# Shaping a minibinder for a Streptomyces DUF3846 protein

The target is a DUF3846 domain-containing protein from Streptomyces, possibly just one domain of it.

Target sequence: MPATNLALVIRPDASFDVIDWPEEMRSTLYTLYTALRCDHVDVVDVSPELSMWLDGSGITIGVPIDVPATKLYAVANGRAHQFYYGTVVITGGVDRHGDTIGLTREQCEMVLGMIGIEIPEIPHQHTK

The starting design is a 75-residue minibinder: MSAKEIPNFEEKVRKIREAVSSDDPSAAVDKLIAYFRSQGMTPDEMIAMVILYRSEFGDEDADLLLEFLYRRLRQ

A model of the two together, with the target as the first chain:
């Protein structure tokens, strides 16, 4: 059985990191706070199998649009009717106890494929 | 949550599609930018909207539109 021990950090510049998703519930919030550099989080249900975690502050002014994260939502739901801003963390859904589960390696690959991590080059210099 | 609604979303998609279909890309981009400004969109939001739905417009045509947008918006 594939382990659900991973999460994906997706950034506005299209960089990403695969991180460990802890088994202990009390460690999952700390993992999110550390990856997002915030002290409050919100969650968006991308699909039953995928959750997207964001800074809960509601601040968007001066924060870059996370086009890859917005695209993930759009691919999963047809279209996204809002922009998502800043770094996000992608995790799995919830287990039978309501606890957030991580991603398998296959799920990480699927998410990166859905957002097309190799976003086509555009004339303006912007890091990927 | 750090998220912002896109008002009149379907109209914005239609306006991009019209610009992509134009036989005068320079004039079409100017018209599109004027429309987006009237809707309160920032330059980064205009660019993100085209990138986000690139495949709906045809990749080559969307990339051409993006080139004109970048030249106009990132002076």
């Amino acid at each position: 059985m594939p382990a659900t021990n991973l999460a994906l950090v997706i950034r506005p510049d299209a960089s990403f990191d695969v991180i460990d998703w802890p088994e202990e519930m009390r460690s999952t919030l700390y993992t999110l706070y550390t990856a997002l550099r915030c002290d409050h989080v919100d969650v968006v249900d991308v699909s039953p199998e995928l959750s997207m975690w964001l800074d809960g502050s509601g601040i968007t002014i001066g924060v870059p649009i996370d086009v890859p994260a917005t695209k993930l939502y759009a691919v999963a739901n047809g279209r996204a009717h809002q922009f998502y801003y800043g770094t996000v963390v992608i995790t799995g859904g919830v287990d039978r106890h309501g606890d957030t589960i991580g991603l398998t390696r296959e799920q990480c690959e699927m998410v990166l494929g859905m957002i097309g991590i190799e976003i086509p080059e555009i004339p303006h210099q912007h890091t990927k | 949550m750090s998220a912002k609604e896109i008002p009149n979303f379907e109209e914005k998609v239609r306006k991009i599609r019209e610009a992509v279909s134009s036989d005068d890309p320079s004039a079409a981009v100017d018209k599109l930018i004027a429309y987006f400004r009237s809707q309160g969109m920032t330059p980064d939001e205009m660019i993100a909207m085209v990138i986000l739905y690139r495949s709906e417009f045809g990749d080559e045509d969307a990339d051409l539109l993006l080139e004109f947008l970048y030249r106009r918006l990132r002076q």

The site combines strands, loops and a helix. The binder's first few residues form backbone hydrogen bonds with target D55, H81, F83 and Y85, while its third helix lies against target I65, V67, T70, K71 and F83. All structures and changes in binding here are computed predictions rather than measurements. Every swap is in the binder, and each variant builds on the best design so far.

1. Does E67M loosen the binder's hold on the target? Yes, the predicted hold is far weaker. Binder E67, in the fourth helix, has no steady target contact, and the variant cannot be placed reliably, so contacts don't explain the loss.

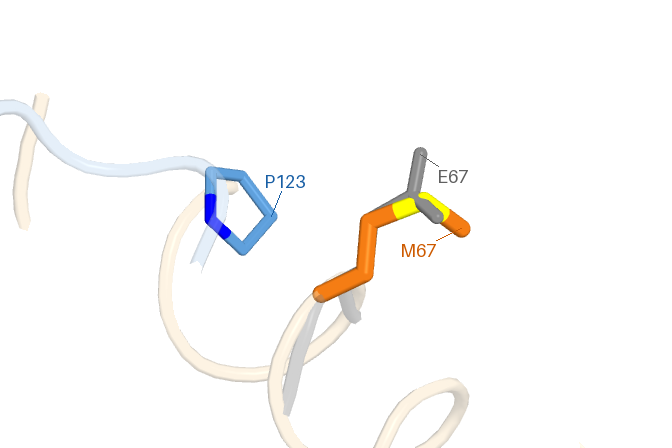
E67M near target P123, with the variant overlaid on the earlier pose, the old side chain gray, the new one orange and the target blue. Throughout, dashed lines are the polar contacts of just the one model drawn; the text goes by what most predictions agree on, which may be fewer bonds.

2. Does E5K improve recognition of the target? No, predicted recognition is about the same. In the binder's short strand, E5 only grazes target H81 and Q82, while lysine rests against Q82. That reversing the charge does so little suggests charge is unimportant here.

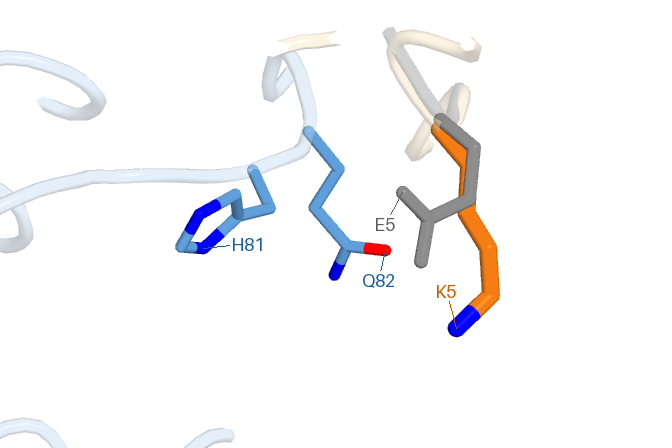
E5K beside target H81 and Q82.

3. Where does I6V stand against the best design so far? About level in predicted binding. Valine is one carbon smaller, yet this binder loop residue keeps its backbone hydrogen bond to target H81 and its packing against H81, Q82 and F83. Either branched side chain appears to suffice.

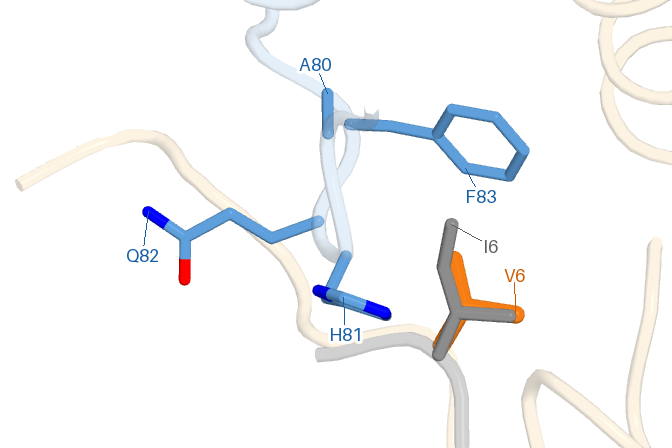
I6V with target A80, H81, Q82 and F83.

4. What do L52Y and E56W together do to the strength of the complex? They are predicted to weaken it greatly. In the binder's third helix, L52 sits against target V67, T70 and K71, and E56 forms a salt bridge with target R79. The variant has no reliable pose. Two bulky rings may crowd the interface, and the charge pair is gone, but neither swap can be blamed alone.

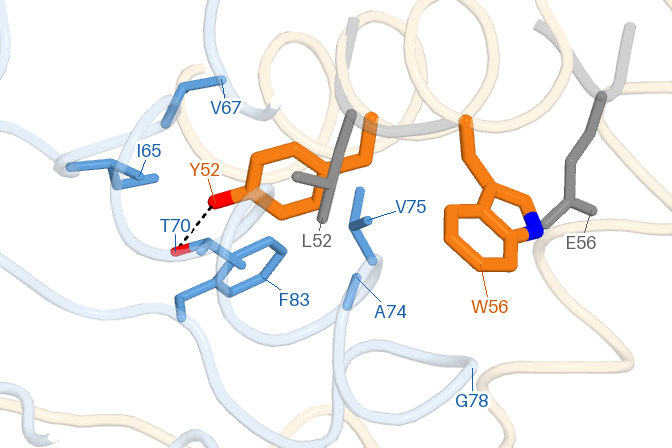
L52Y and E56W with target residues including V67, T70, A74 and F83.

5. Does Y70W reduce the binder's grip? No, the modelled grip is essentially unchanged. Neither aromatic ring makes lasting contact with the target from this spot in the fourth helix, and the starting design stays in place.

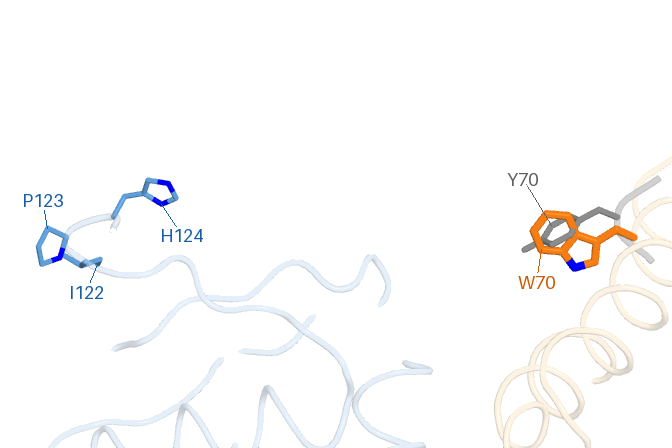
Y70W near target I122, P123 and H124.

6. Does R74Y help the binder recognize the target? Yes, predicted recognition improves. Binder R74, in the fourth helix, has no steady partner, whereas tyrosine lies against H124 in the target's tail. Binder I47 and I51 also gain contact with target I122, so the ring may help settle the tail against the binder. R74Y is carried forward.

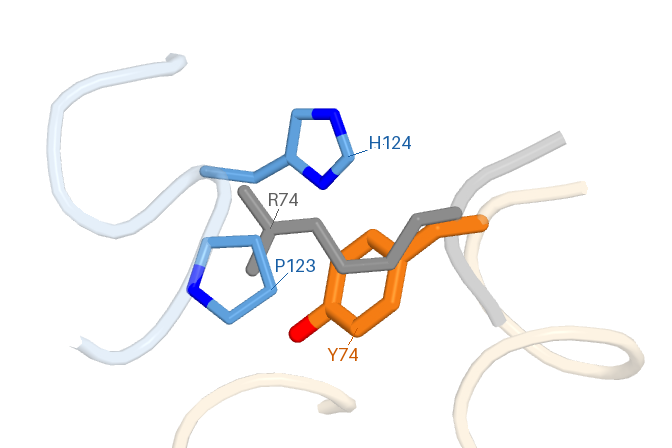
R74Y with target P123 and H124.

7. How does a variant with K4R and Y74K compare with the best design so far? It falls behind in predicted binding. In the binder's strand, arginine keeps lysine's contacts with target F83 and Y85, adding packing on I59 and a hydrogen bond to Y85. Binder K74, however, loses target H124, and binder I47 loses target I122. Those losses may outweigh the gains, though this variant cannot separate the swaps.

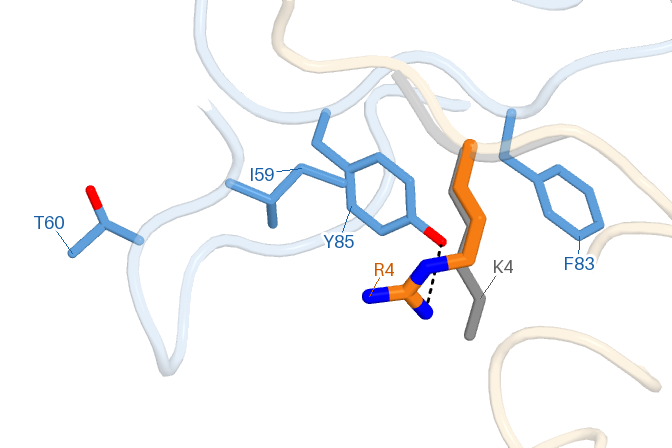
K4R with target I59, T60, F83 and Y85.

8. What does S2V do to the strength of the complex? It weakens the modelled complex. Binder S2, in the opening loop, hydrogen-bonds through its hydroxyl to the backbone of target D55 and I59. Valine keeps the backbone-to-backbone bonds and presses against target L54, D55, G58, I59, T60 and Y85, but that packing apparently cannot replace the hydroxyl's bonds.

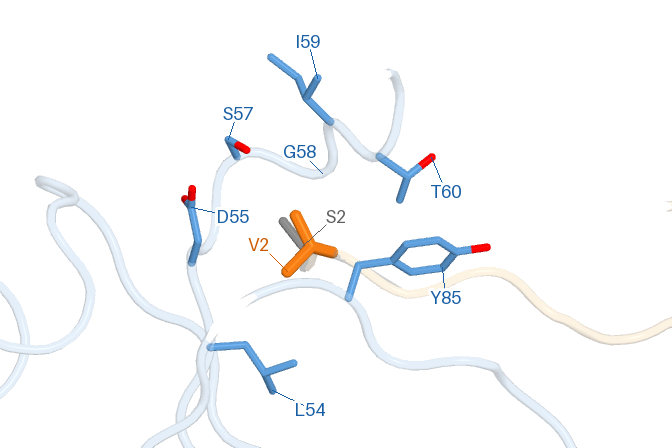
S2V among target residues including L54, D55, I59 and Y85.

9. Does S2N weaken the hold on the target? No, the predicted hold becomes firmer. Asparagine keeps the backbone pairing with target D55 and Y85, and its amide bonds to target S57 and the backbone of G58 and I59. A longer polar group that both donates and accepts hydrogen bonds seems to suit this target loop. Binder E10 loses its salt bridge to target R79, but S2N is kept alongside R74Y.

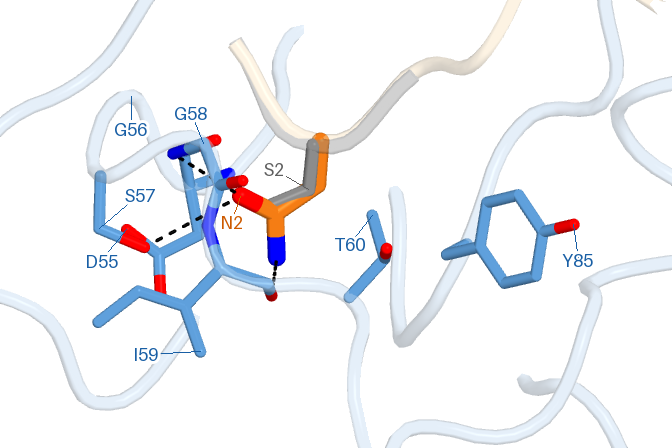
S2N among target residues including D55, S57, G58 and I59.

10. Does K4R alone improve recognition? Yes, computed recognition improves. Arginine preserves the backbone bond to target F83 and the packing on Y85, while its guanidinium group adds hydrogen bonds to target T60 and Y85. This points to Y74K as the likely problem in variant 7, although the binder has since acquired N2. K4R is carried forward.

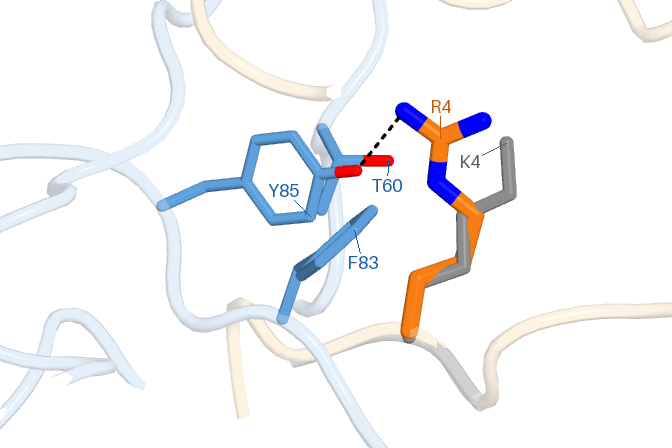
K4R with target T60, F83 and Y85.

11. Where does M1N stand against the best design so far? Behind it in predicted binding. At the binder's tip, methionine rests on target D42 and V44. Asparagine hydrogen-bonds to D42 and touches target L54 and G56 but leaves V44, and binder R4 loses its bond to target T60. A long nonpolar side chain probably covers this patch better.

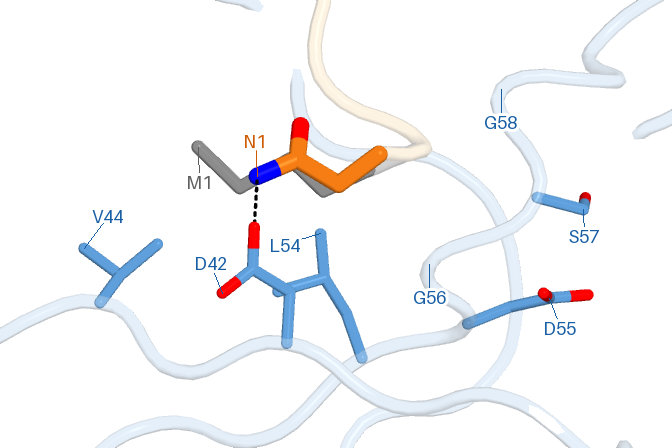
M1N with target residues including D42, V44, L54 and G56.

12. What does L52I do to the strength of the complex? Nothing notable is predicted. Binder L52 now nestles against target T70, A80 and F83, and isoleucine, equally large and nonpolar, meets the same residues. The best design so far retains leucine.

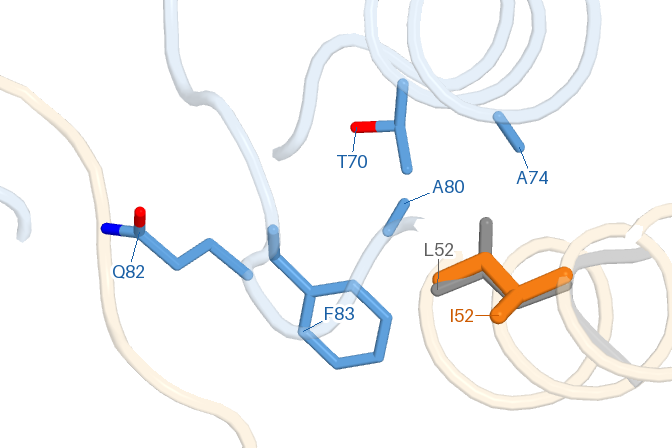
L52I with target residues including T70, A80 and F83.

13. Does E5P loosen the binder's grip? Yes, the predicted grip is reduced. Binder E5 now leans on target Q82, whereas proline only brushes H81 and Q82, and the bond from binder R4 to target T60 disappears. Since lysine is tolerated here, the likely trouble is proline's rigid backbone distorting the strand.

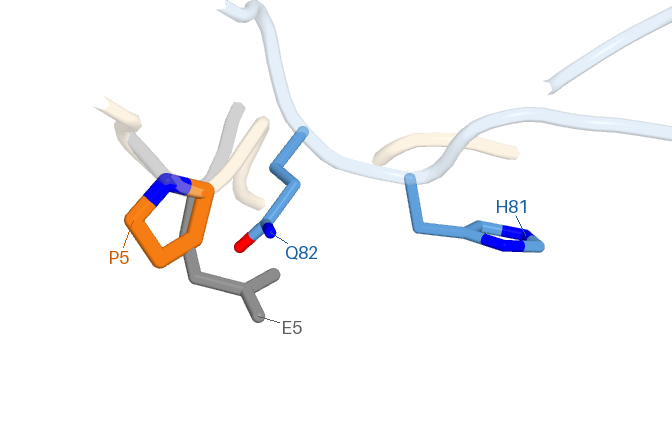
E5P beside target H81 and Q82.

14. Does F9Y give better recognition of the target? No, modelled recognition worsens. F9, in the binder's first helix, lies against target H81. Tyrosine gives up that contact and merely skims target R79 and A80, while binder E56 loses a hydrogen bond to H81. The added hydroxyl may be hard to accommodate.

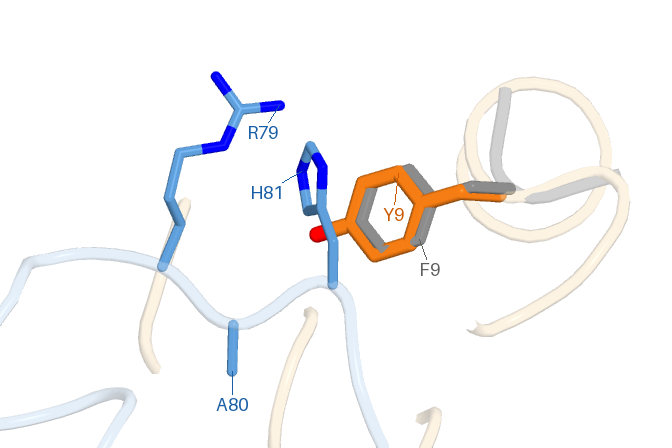
F9Y with target R79, A80 and H81.

15. Where does F9V paired with L52A stand? Behind the best design so far in predicted binding. Binder V9 still touches target H81 and adds R79, but binder A52 trades target T70, A80 and F83 for K71 alone. Lost nonpolar packing is a plausible cause, though either swap could contribute.

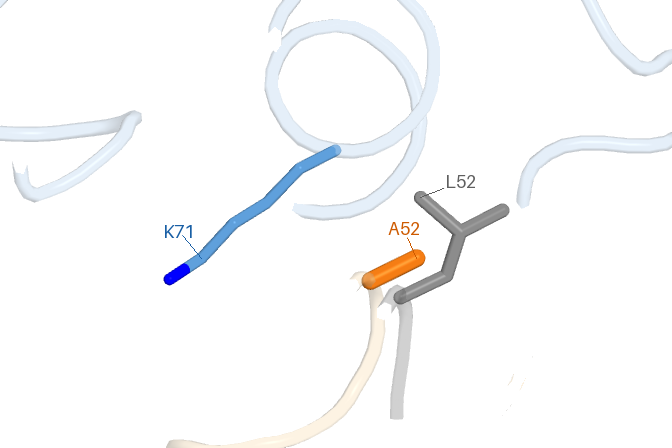
L52A near target K71, with the old binder overlaid on the new pose.

16. What do L52I and S55V together do to the complex? They are predicted to strengthen it. Binder I52 keeps leucine's contacts. One turn along the third helix, S55 hardly reaches target A74, V75 and G78, whereas valine sits snugly on this nonpolar patch. Because L52I alone changes little, S55V probably supplies the gain. Both swaps are kept.

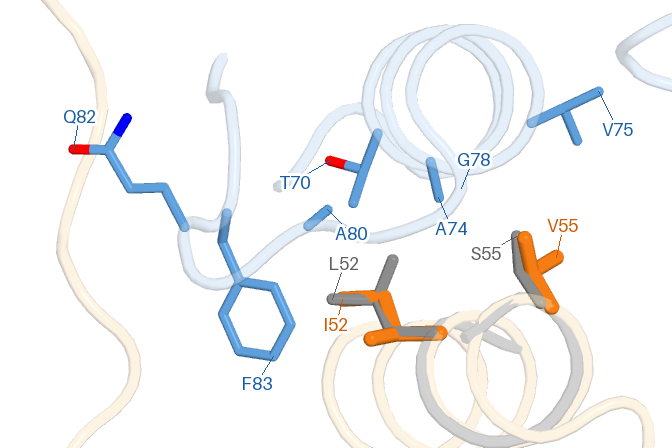
L52I and S55V with target residues including T70, A74, V75, G78 and F83.

The best design overall is variant 16, which carries S2N, K4R, L52I, S55V and R74Y. It is predicted to bind far better than the start, and its interface is modelled with confidence.

Final sequence: MNAREIPNFEEKVRKIREAVSSDDPSAAVDKLIAYFRSQGMTPDEMIAMVIIYRVEFGDEDADLLLEFLYRRLYQ

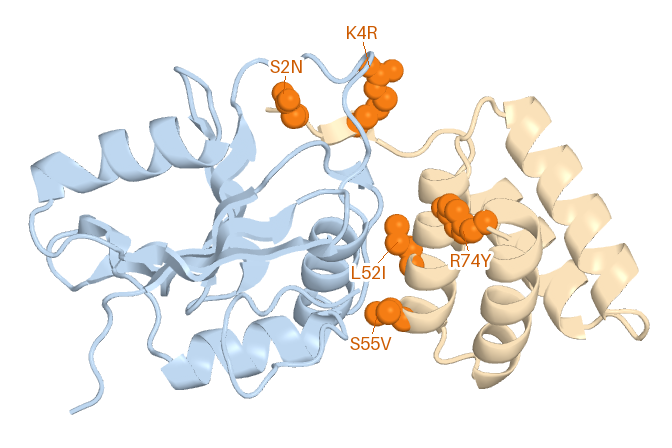
The final complex, with the target pale blue, the binder pale orange and the side chains that differ from the start as orange spheres.

So what does this target want? The predictions favor an extended binder segment whose backbone pairs with target D55, H81, F83 and Y85. Along it, they prefer nonpolar methionine at position 1, asparagine at 2 to hydrogen-bond with the target loop from S57 to I59, arginine at 4 to reach target T60, and a branched nonpolar residue at 6.

On the binder's helices, they favor phenylalanine at 9 against target H81, leucine or isoleucine at 52 against target T70, A80 and F83, and valine at 55 against target A74 and V75. Tyrosine at 74 also helps, although its contact with the target's tail is absent from the final model.

The predictions argue against valine at binder position 2, asparagine at 1, proline at 5, tyrosine at 9 and, for unclear reasons, methionine at 67. They also disfavor enlarging 52 and 56 together into aromatics, or shrinking 9 and 52 together.